A nanobody against a Dietzia RelE/ParE family toxin

The surface this nanobody covers runs from the end of one helix, through a short loop, into a second short helix. It offers a cluster of aspartates, an exposed tyrosine and a few small side chains to lie against. It belongs to a RelE/ParE family toxin from a type II toxin-antitoxin system of Dietzia. The structures and binding outcomes here are all predictions, with no measured affinity behind them.

Target sequence: MDVEYATKKLERTCNSSRLLKKEFGAPAGKAVEKRIVQLRTADCMDDLKYVTGKWHEMSGDLKGEWAAHLTPNWRIVVVPVGNDAVQVVRIEDYH

Starting nanobody: QVQLQESGGGLVQAGGSLRLSCAASGNNVSSSGNGWYRQAPGKEREFVAAIFRNGKSLYADSVKGRFTISRDNAKNTVYLQMNSLKPEDTAVYYCASGPLTYWGQGTQVTVSS

Co-folded model of the target and the binder:
């Protein structure tokens, strides 16, 4: 899928290993890189069910958003954009 | 109705190779993603490899560089080439399709030291 970003800051950060490490630390930063590769490689959101990261659709007020684990405390949240793109919305503390 | 049948498992020495096959019927392997999973005794079933409709593939870190997933649309078959096998690769290997809706019966792979 094509990967989009909700903000210019997210786009810069997610496309830089150095900024990812600086912002989130080495473990979470490397996990973000892996999750973005998964998103680019998959054809649709259901394909993410095959791969590591515990990708799942969120419920309640967040329905339509999908999340994957980065570390025990951090997750990446994305939304589908049509049938062939996905937008990274936020990277957040899970607590 | 979609049916998946694995074959090619067996006993192999460490450092050896095996090729697993997953023959599909009732669906075209090119119309959805396909994946390989494995389960060792006392462990949860874990992701090994997936190939998507666009022909791109993803691998678990533990097998990357050693295993290759591929498909033959004419034979309606998905393959897992396993090279440089290790004792920790010992497991039952499952083929899956229809984002984990359809599963094969599994094939045993045993890697001896």
């Amino acid at each position: 899928m094509d990967v989009e970003y909700a903000t210019k800051k997210l786009e810069r950060t997610c496309n830089s290993s150095r900024l990812l490490k600086k912002e989130f630390g080495a473990p979470a930063g490397k996990a973000v890189e892996k999750r973005i590769v998964q998103l680019r490689t998959a054809d649709c959101m259901d394909d993410l069910k095959y791969v590591t990261g515990k990708w799942h659709e969120m419920s309640g007020d967040l329905k339509g958003e999908w999340a994957a684990h980065l570390t025990p405390n951090w997750r990446i949240v994305v939304v589908p954009v049509g049938n062939d793109a996905v937008q990274v919305v936020r990277i957040e503390d899970y607590h | 109705q979609v049916q998946l049948q694995e074959s090619g498992g067996g006993l192999v020495q460490a450092g050896g190779s095996l090729r697993l096959s997953c023959a599909a019927s009732g669906n075209n392997v090119s119309s959805s993603g396909n994946g390989w999973y494995r389960q060792a005794p006392g462990k949860e079933r874990e992701f090994v490899a997936a190939i998507f409709r666009n022909g791109k593939s993803l691998y678990a870190d533990s097998v990357k560089g050693r295993f290759t997933i591929s498909r033959d649309n004419a034979k309606n078959t998905v393959y897992l080439q396993m090279n440089s096998l290790k004792p920790e690769d010992t497991a039952v290997y499952y083929c899956a399709s229809g984002p984990l809706t359809y599963w094969g019966q599994g094939t045993q792979v045993t890697v001896s030291s």

Numbering is sequential along each chain and follows no antibody scheme. In the starting model, the nanobody's CDR2 lies over the target's short loop. Phe52 rests against target Thr41, Ala42, Asp47 and Tyr50, while Arg53 and Asn54 engage Asp43, and Lys56 and Leu58 lean on Thr41. Target Tyr50 is surrounded by the binder's Gly33 in CDR1, Tyr37 and Phe47 in the framework, and Gly98, Pro99 and Leu100 in CDR3. Off to one side, framework Asp61 pairs with target Lys34.

Each step makes substitutions in the parent, meaning the best design so far, and is judged against it. Substitutions are always in the binder.

Step 1 combines Phe52→His, Asn54→Thr and Ser57→Asp in CDR2, and predicted affinity decreases sharply. The model cannot place the variant reliably, so only the old contacts are available to reason from. Histidine is a smaller, more polar ring than phenylalanine, threonine may not reproduce the hydrogen bonds from Asn54 to target Asp43 and the Thr41 backbone, and aspartate brings negative charge toward an acidic surface. Any of these could contribute.

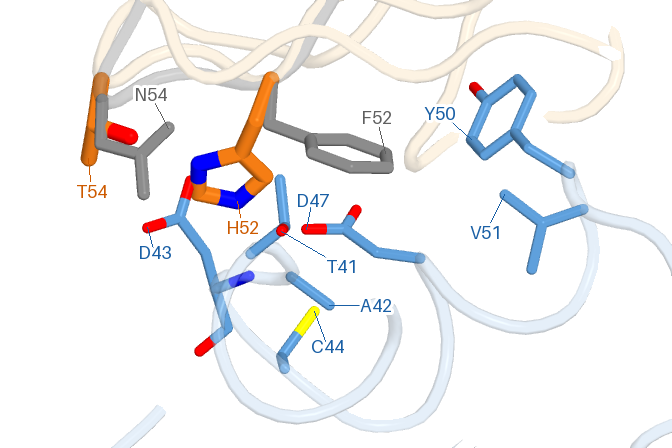
Phe52→His and Asn54→Thr laid onto the parent's pose near target Thr41, Asp43 and Asp47, with old side chains gray, new ones orange and target residues blue. These views use one predicted model apiece and draw its polar contacts as dashes; only those that persist from model to model count as bonds in the text.

Step 2 tries Ala50→Glu, Phe52→Asn and Lys56→Asn, all in CDR2. Computed binding goes down a long way, and no dependable complex emerges. The Phe52 ring is lost, as is the long lysine side chain that lies on target Thr41. Ala50 only grazes target Tyr50, and a glutamate there may put a charge where there is little room for one.

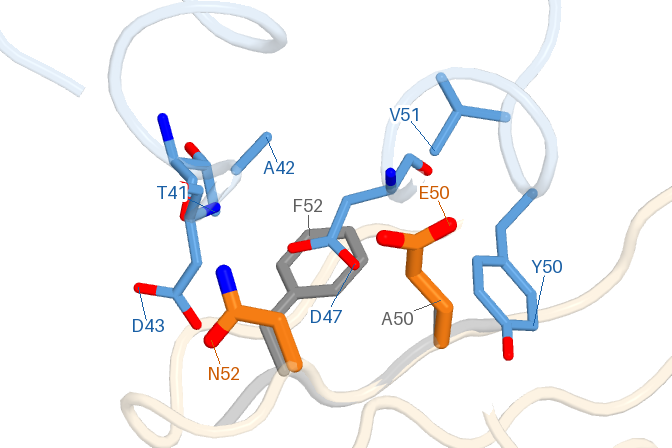
Phe52→Asn and Ala50→Glu laid onto the parent's pose beside target Thr41, Asp47 and Tyr50.

With Ser57→Phe in CDR2 and Ser97→Leu and Pro99→Phe in CDR3, step 3 is much less likely to bind, by the model. Its placement is uncertain. In the parent the serines scarcely reach the target, while Pro99 sits against Asp46 and Tyr50. All the replacements are bulkier, so crowding or a reshaped CDR3 is a plausible cause.

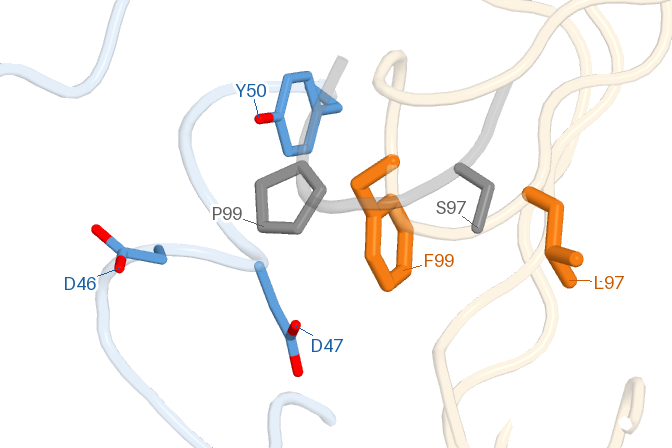
Pro99→Phe and Ser97→Leu with target Asp46, Asp47 and Tyr50.

Step 4 brings together Phe52→Trp, Asn54→Glu and Pro99→Phe, and predicted affinity falls steeply. No convincing pose is found. Tryptophan may be too large for the space over target Thr41 and Ala42, and Glu54 would set a carboxylate beside Asp43, where asparagine donates a hydrogen bond. The change at 99 prevents a clean reading of either.

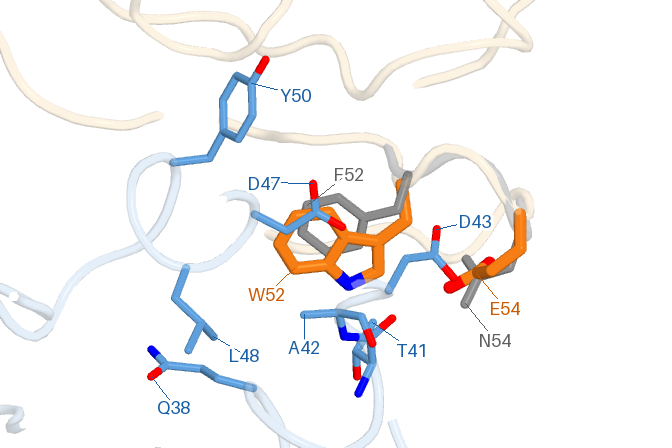
Phe52→Trp and Asn54→Glu laid onto the parent's pose around target Thr41, Ala42 and Asp43.

Step 5 is Phe52→Thr alone, and computed binding goes down heavily. This one change is enough to leave the model without a trustworthy complex. The phenyl ring spans target Thr41, Ala42, Asp47 and Tyr50, and a short, branched, polar side chain presumably leaves much of that surface uncovered.

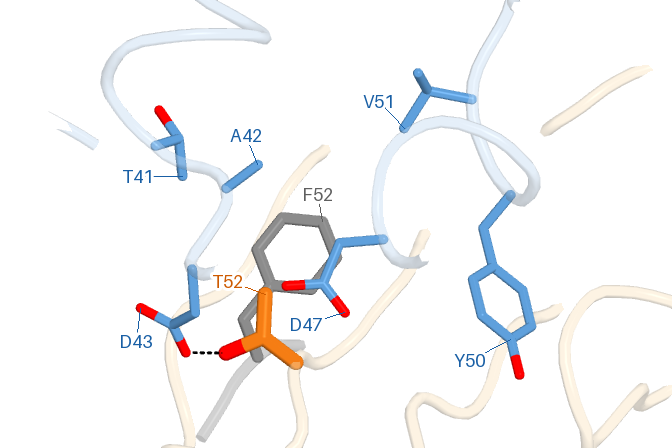
Phe52→Thr facing target Thr41, Ala42, Asp47 and Tyr50.

In step 6, Phe52→Trp, Leu58→Val and Leu100→Ser give a large decrease in predicted affinity. The variant has no settled position on the toxin. Besides enlarging the ring at 52, it shortens the leucine lying on target Gln38, Thr41 and Val51 and removes the one on Lys49 and Tyr50. Their separate effects are unknown.

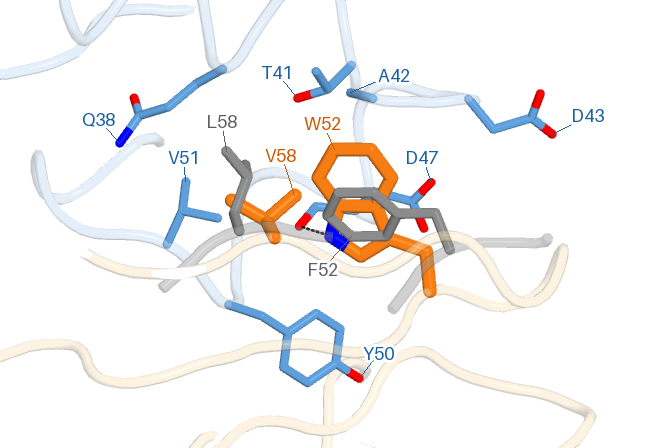
Phe52→Trp and Leu58→Val near target Gln38, Thr41, Tyr50 and Val51.

Ser57→Arg is the only substitution in step 7, and the model finds the result far less likely to bind. There is no reliable pose, and the contacts do not explain why, since Ser57 merely brushes target Thr41. Evidently, adding positive charge to CDR2 is not in itself a way to exploit the aspartates.

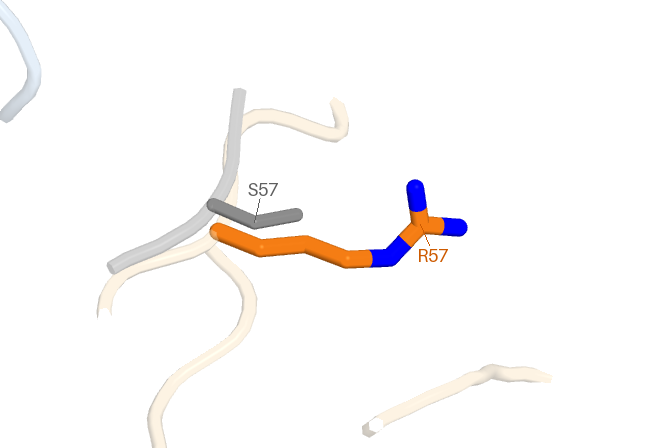
Ser57→Arg, with no target residue close enough to be drawn.

Step 8 makes Asn54→Arg, Ser57→Arg and Leu58→Phe, and computed binding drops a great deal. The model cannot settle on a complex. The variant alters the contacts of Asn54 with target Asp43 and of Leu58 with Gln38, Thr41 and Val51. Since Arg57 is damaging by itself, however, we learn little about those two positions.

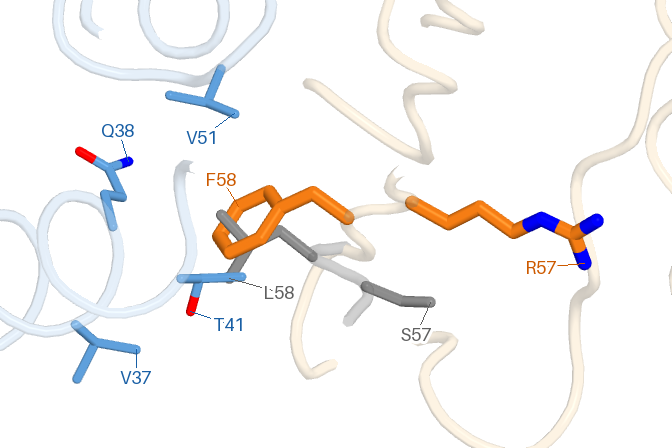
Leu58→Phe and Ser57→Arg beside target Val37, Gln38, Thr41 and Val51.

For step 9, with Phe52→Val, Arg53→Val and Leu100→Ser, predicted affinity decreases greatly. No credible arrangement is found. Valine at 52 is nonpolar but lacks the ring's reach, valine at 53 cannot keep the salt bridge to target Asp43, and serine at 100 offers little to Lys49 and Tyr50.

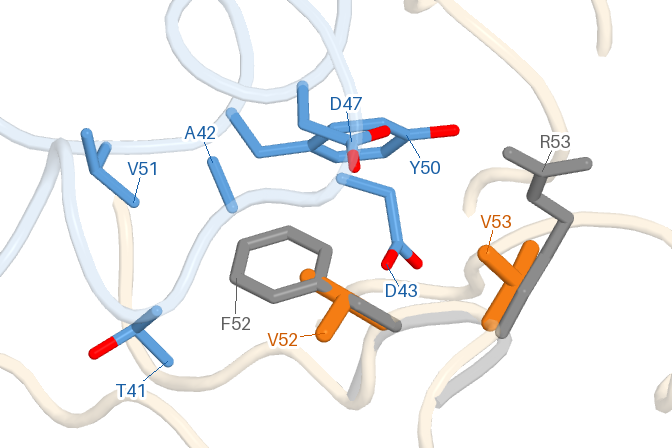
Phe52→Val and Arg53→Val laid onto the parent's pose near target Thr41, Asp43 and Asp47.

Step 10 combines Gly33→Ser in CDR1 with Gly98→His and Leu100→Pro in CDR3, and predicted affinity increases. Both glycines bond to target Tyr50 through their backbones in the parent. Now Ser33 hydrogen bonds to Asp47, a good partner for a hydroxyl, and the His98 ring lies against Tyr50. Pro100 makes no lasting contact, and the binder's Pro99 and Phe47 come off Tyr50, Pro99 leaving Asp46 as well. In exchange, Thr101 hydrogen bonds to Tyr50 and Arg53 gains a salt bridge to Asp47. The benefit seems to lie in this rearrangement, though no single substitution can be credited. This design becomes the parent.

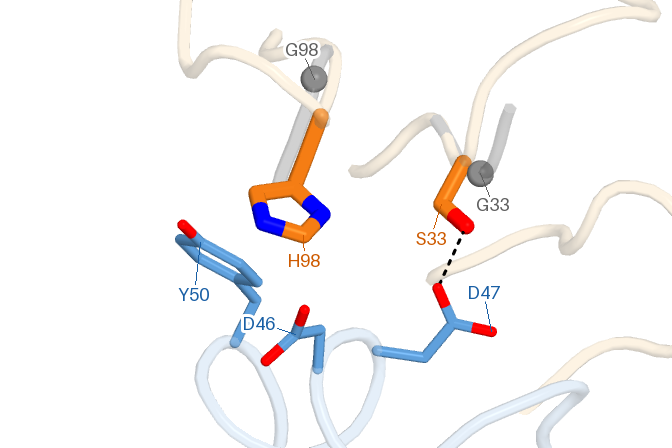
Gly98→His and Gly33→Ser with target Asp46, Asp47 and Tyr50.

Step 11 tries Ser33→Gly, Asn54→Tyr and Leu58→Val, and computed binding goes down sharply. The complex is no longer predicted with any assurance. Glycine gives up the new side-chain bond to target Asp47, tyrosine is unlikely to fit where asparagine bonds to Thr41 and Asp43, and valine has less reach toward Gln38.

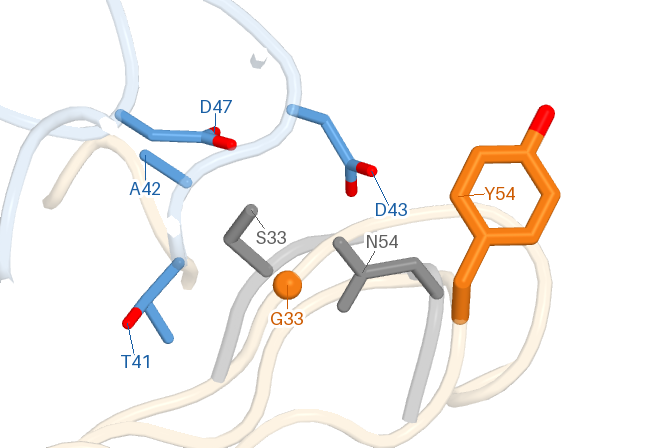
Asn54→Tyr and Ser33→Gly laid onto the parent's pose near target Thr41, Asp43 and Asp47.

Ser33→Arg, Asn54→Tyr and Leu58→Tyr make step 12 much less likely to bind, by the model. Here the nanobody docks differently. Arg33 meets target Val81 and Gln87, Tyr54 hydrogen bonds to Glu11, and Tyr58 lies among Asp2, Glu4, Asp84 and Ala85. The larger side chains may not fit the original site, and their new contacts elsewhere do not make up for leaving it.

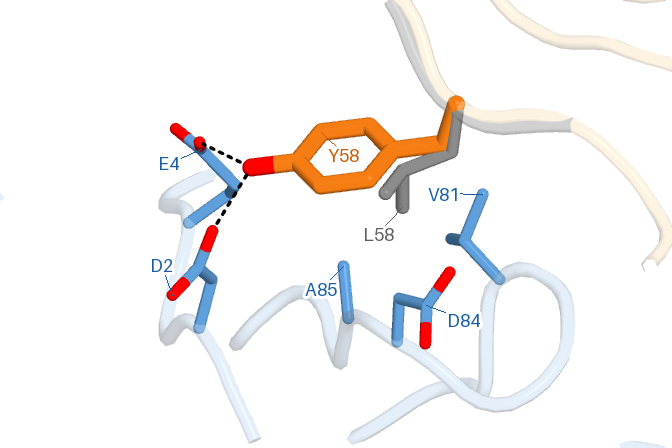
Leu58→Tyr, with the old binder laid onto the new pose, among target Asp2, Glu4, Val81, Asp84 and Ala85.

Step 13 changes a run of CDR2 with Lys56→Gln, Ser57→Val and Leu58→Tyr. Predicted affinity decreases by a wide margin, and the pose is unresolved. Lys56 and Leu58 both lie on target Thr41 in the parent, so a shorter side chain at one and a bulkier one at the other may spoil that fit.

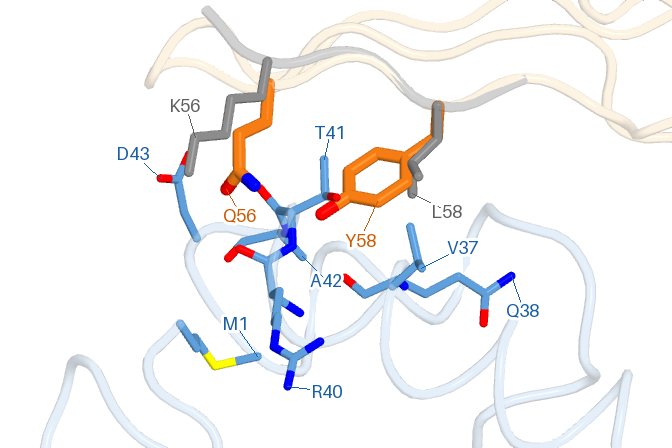
Leu58→Tyr and Lys56→Gln laid onto the parent's pose beside target Gln38, Arg40 and Thr41.

Step 14 is Thr101→Glu in CDR3, and computed binding goes up. Glutamate keeps the hydrogen bond to target Tyr50 and also lies against that residue, while the binder's His98 gains contact with Asp47. A carboxylate is a good acceptor for a tyrosine hydroxyl, and the longer side chain probably allows bonding and packing at once. Glu101 is carried forward.

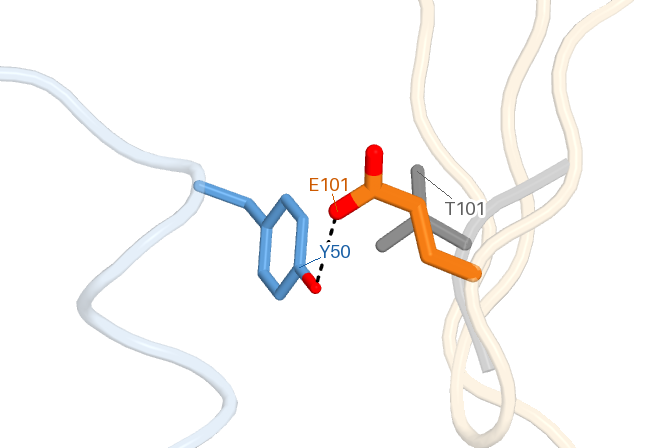
Thr101→Glu beside target Tyr50.

With Ser32→Thr in CDR1 and Asn54→Arg and Ser57→Ile in CDR2, step 15 is more likely to bind, by the model. Arg54 retains the backbone hydrogen bond and packing with target Asp43, gives up the asparagine's other hydrogen bonds, and reaches a salt bridge with Asp84. The binder's Lys56 now bonds to the Arg40 backbone, Leu58 shifts from Thr41 to Val51, and Arg53 loses its salt bridge to Asp43. Thr32 has no persistent contact and Ile57 only skims Thr41, so Arg54 is the likeliest contributor, but it is not isolated. Its presence in step 8 suggests that its neighbors matter. All three substitutions pass into the parent.

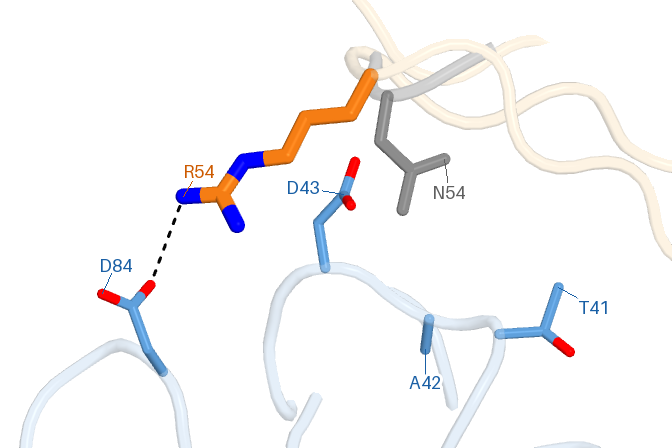
Asn54→Arg with target Thr41, Ala42, Asp43 and Asp84.

In step 16, Phe52→Tyr alone, predicted affinity decreases. The ring still lies on target Thr41, Ala42 and Asp47, so the contacts offer no explanation. The added hydroxyl finds no evident partner and may be costly to bury. The loss is milder than with threonine, albeit in a different parent.

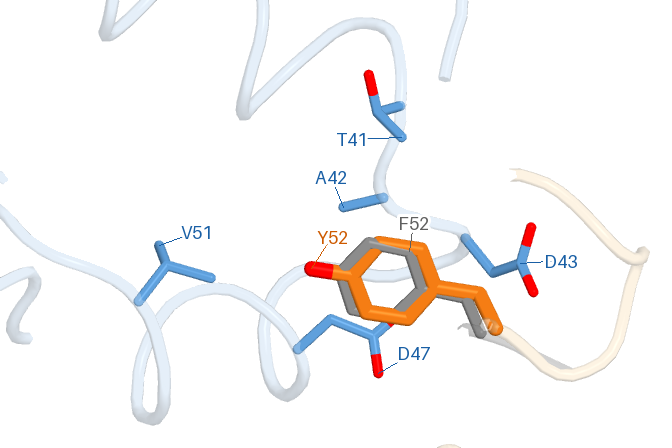
Phe52→Tyr against target Thr41, Ala42 and Asp47.

Step 17 makes Phe52→Asp, Arg53→Ile and Ile57→Thr, and computed binding goes down drastically. No well-defined complex results. Aspartate replaces the ring with a negative charge near target Asp47, and isoleucine removes a positive charge beside Asp43, so repulsion may compound the lost packing.

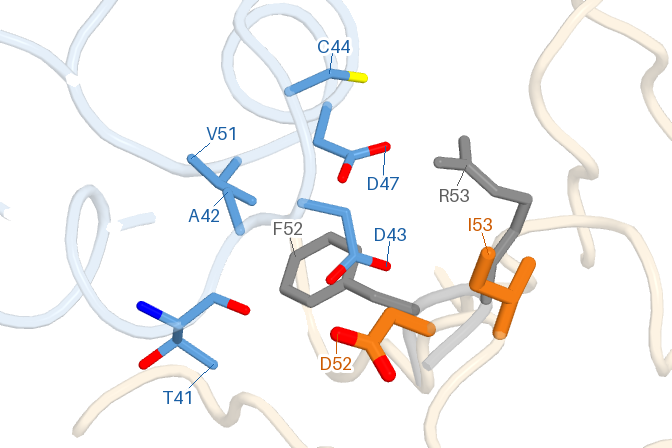
Phe52→Asp and Arg53→Ile laid onto the parent's pose near target Thr41, Asp43 and Asp47.

Step 18 is Glu101→Phe, and predicted affinity falls a long way. Phenylalanine lies on target Lys49 and Tyr50 but loses the hydrogen bond to the tyrosine. The binder's Ser33 and Ala96 gain backbone bonds to Tyr50, and Leu58 returns to Thr41, without compensating. Since both threonine and glutamate hydrogen bond here, that polar contact appears to matter more than extra nonpolar surface.

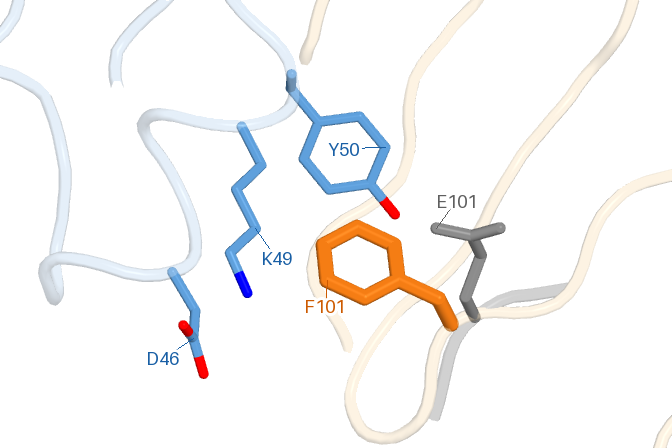
Glu101→Phe with target Asp46, Lys49 and Tyr50.

The best design overall is that of step 15, carrying Ser32→Thr, Gly33→Ser, Asn54→Arg, Ser57→Ile, Gly98→His, Leu100→Pro and Thr101→Glu. Its predicted affinity is far higher than the starting nanobody's, and its interface is modelled with confidence.

Final nanobody: QVQLQESGGGLVQAGGSLRLSCAASGNNVSSTSNGWYRQAPGKEREFVAAIFRRGKILYADSVKGRFTISRDNAKNTVYLQMNSLKPEDTAVYYCASHPPEYWGQGTQVTVSS

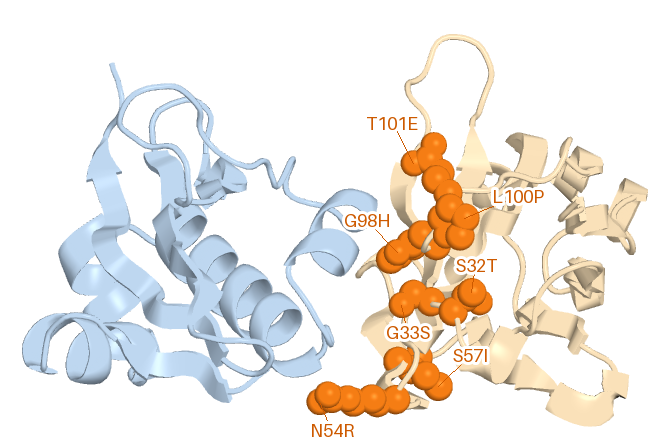
The whole final complex, with the target pale blue, the binder pale orange and side chains that differ from the start as orange spheres.

For this target, the predictions favor a plain phenyl ring at binder position 52, covering Thr41, Ala42 and Asp47. Around target Tyr50 they favor a mixture of packing and hydrogen bonding, supplied by the binder's Tyr37, His98 and especially Glu101. The aspartates are best met by well-placed donors and cations: Ser33 for Asp47, the backbones of Arg53 and Arg54 for Asp43, and the Arg54 side chain for Asp84, although Ser33, Arg54 and His98 succeed only as parts of combinations. At the edges, the binder's Lys56 meets Arg40 and Thr41, Phe47 and Leu58 cover Val51, and Asp61 pairs with Lys34.

The clearest things to avoid, by the predictions, are threonine or tyrosine at 52, arginine at 57 and phenylalanine at 101. With less certainty, because they appear only alongside other substitutions, the same goes for other replacements of Phe52, acidic residues in CDR2, loss of Arg53, and valine or an aromatic ring in place of Leu58.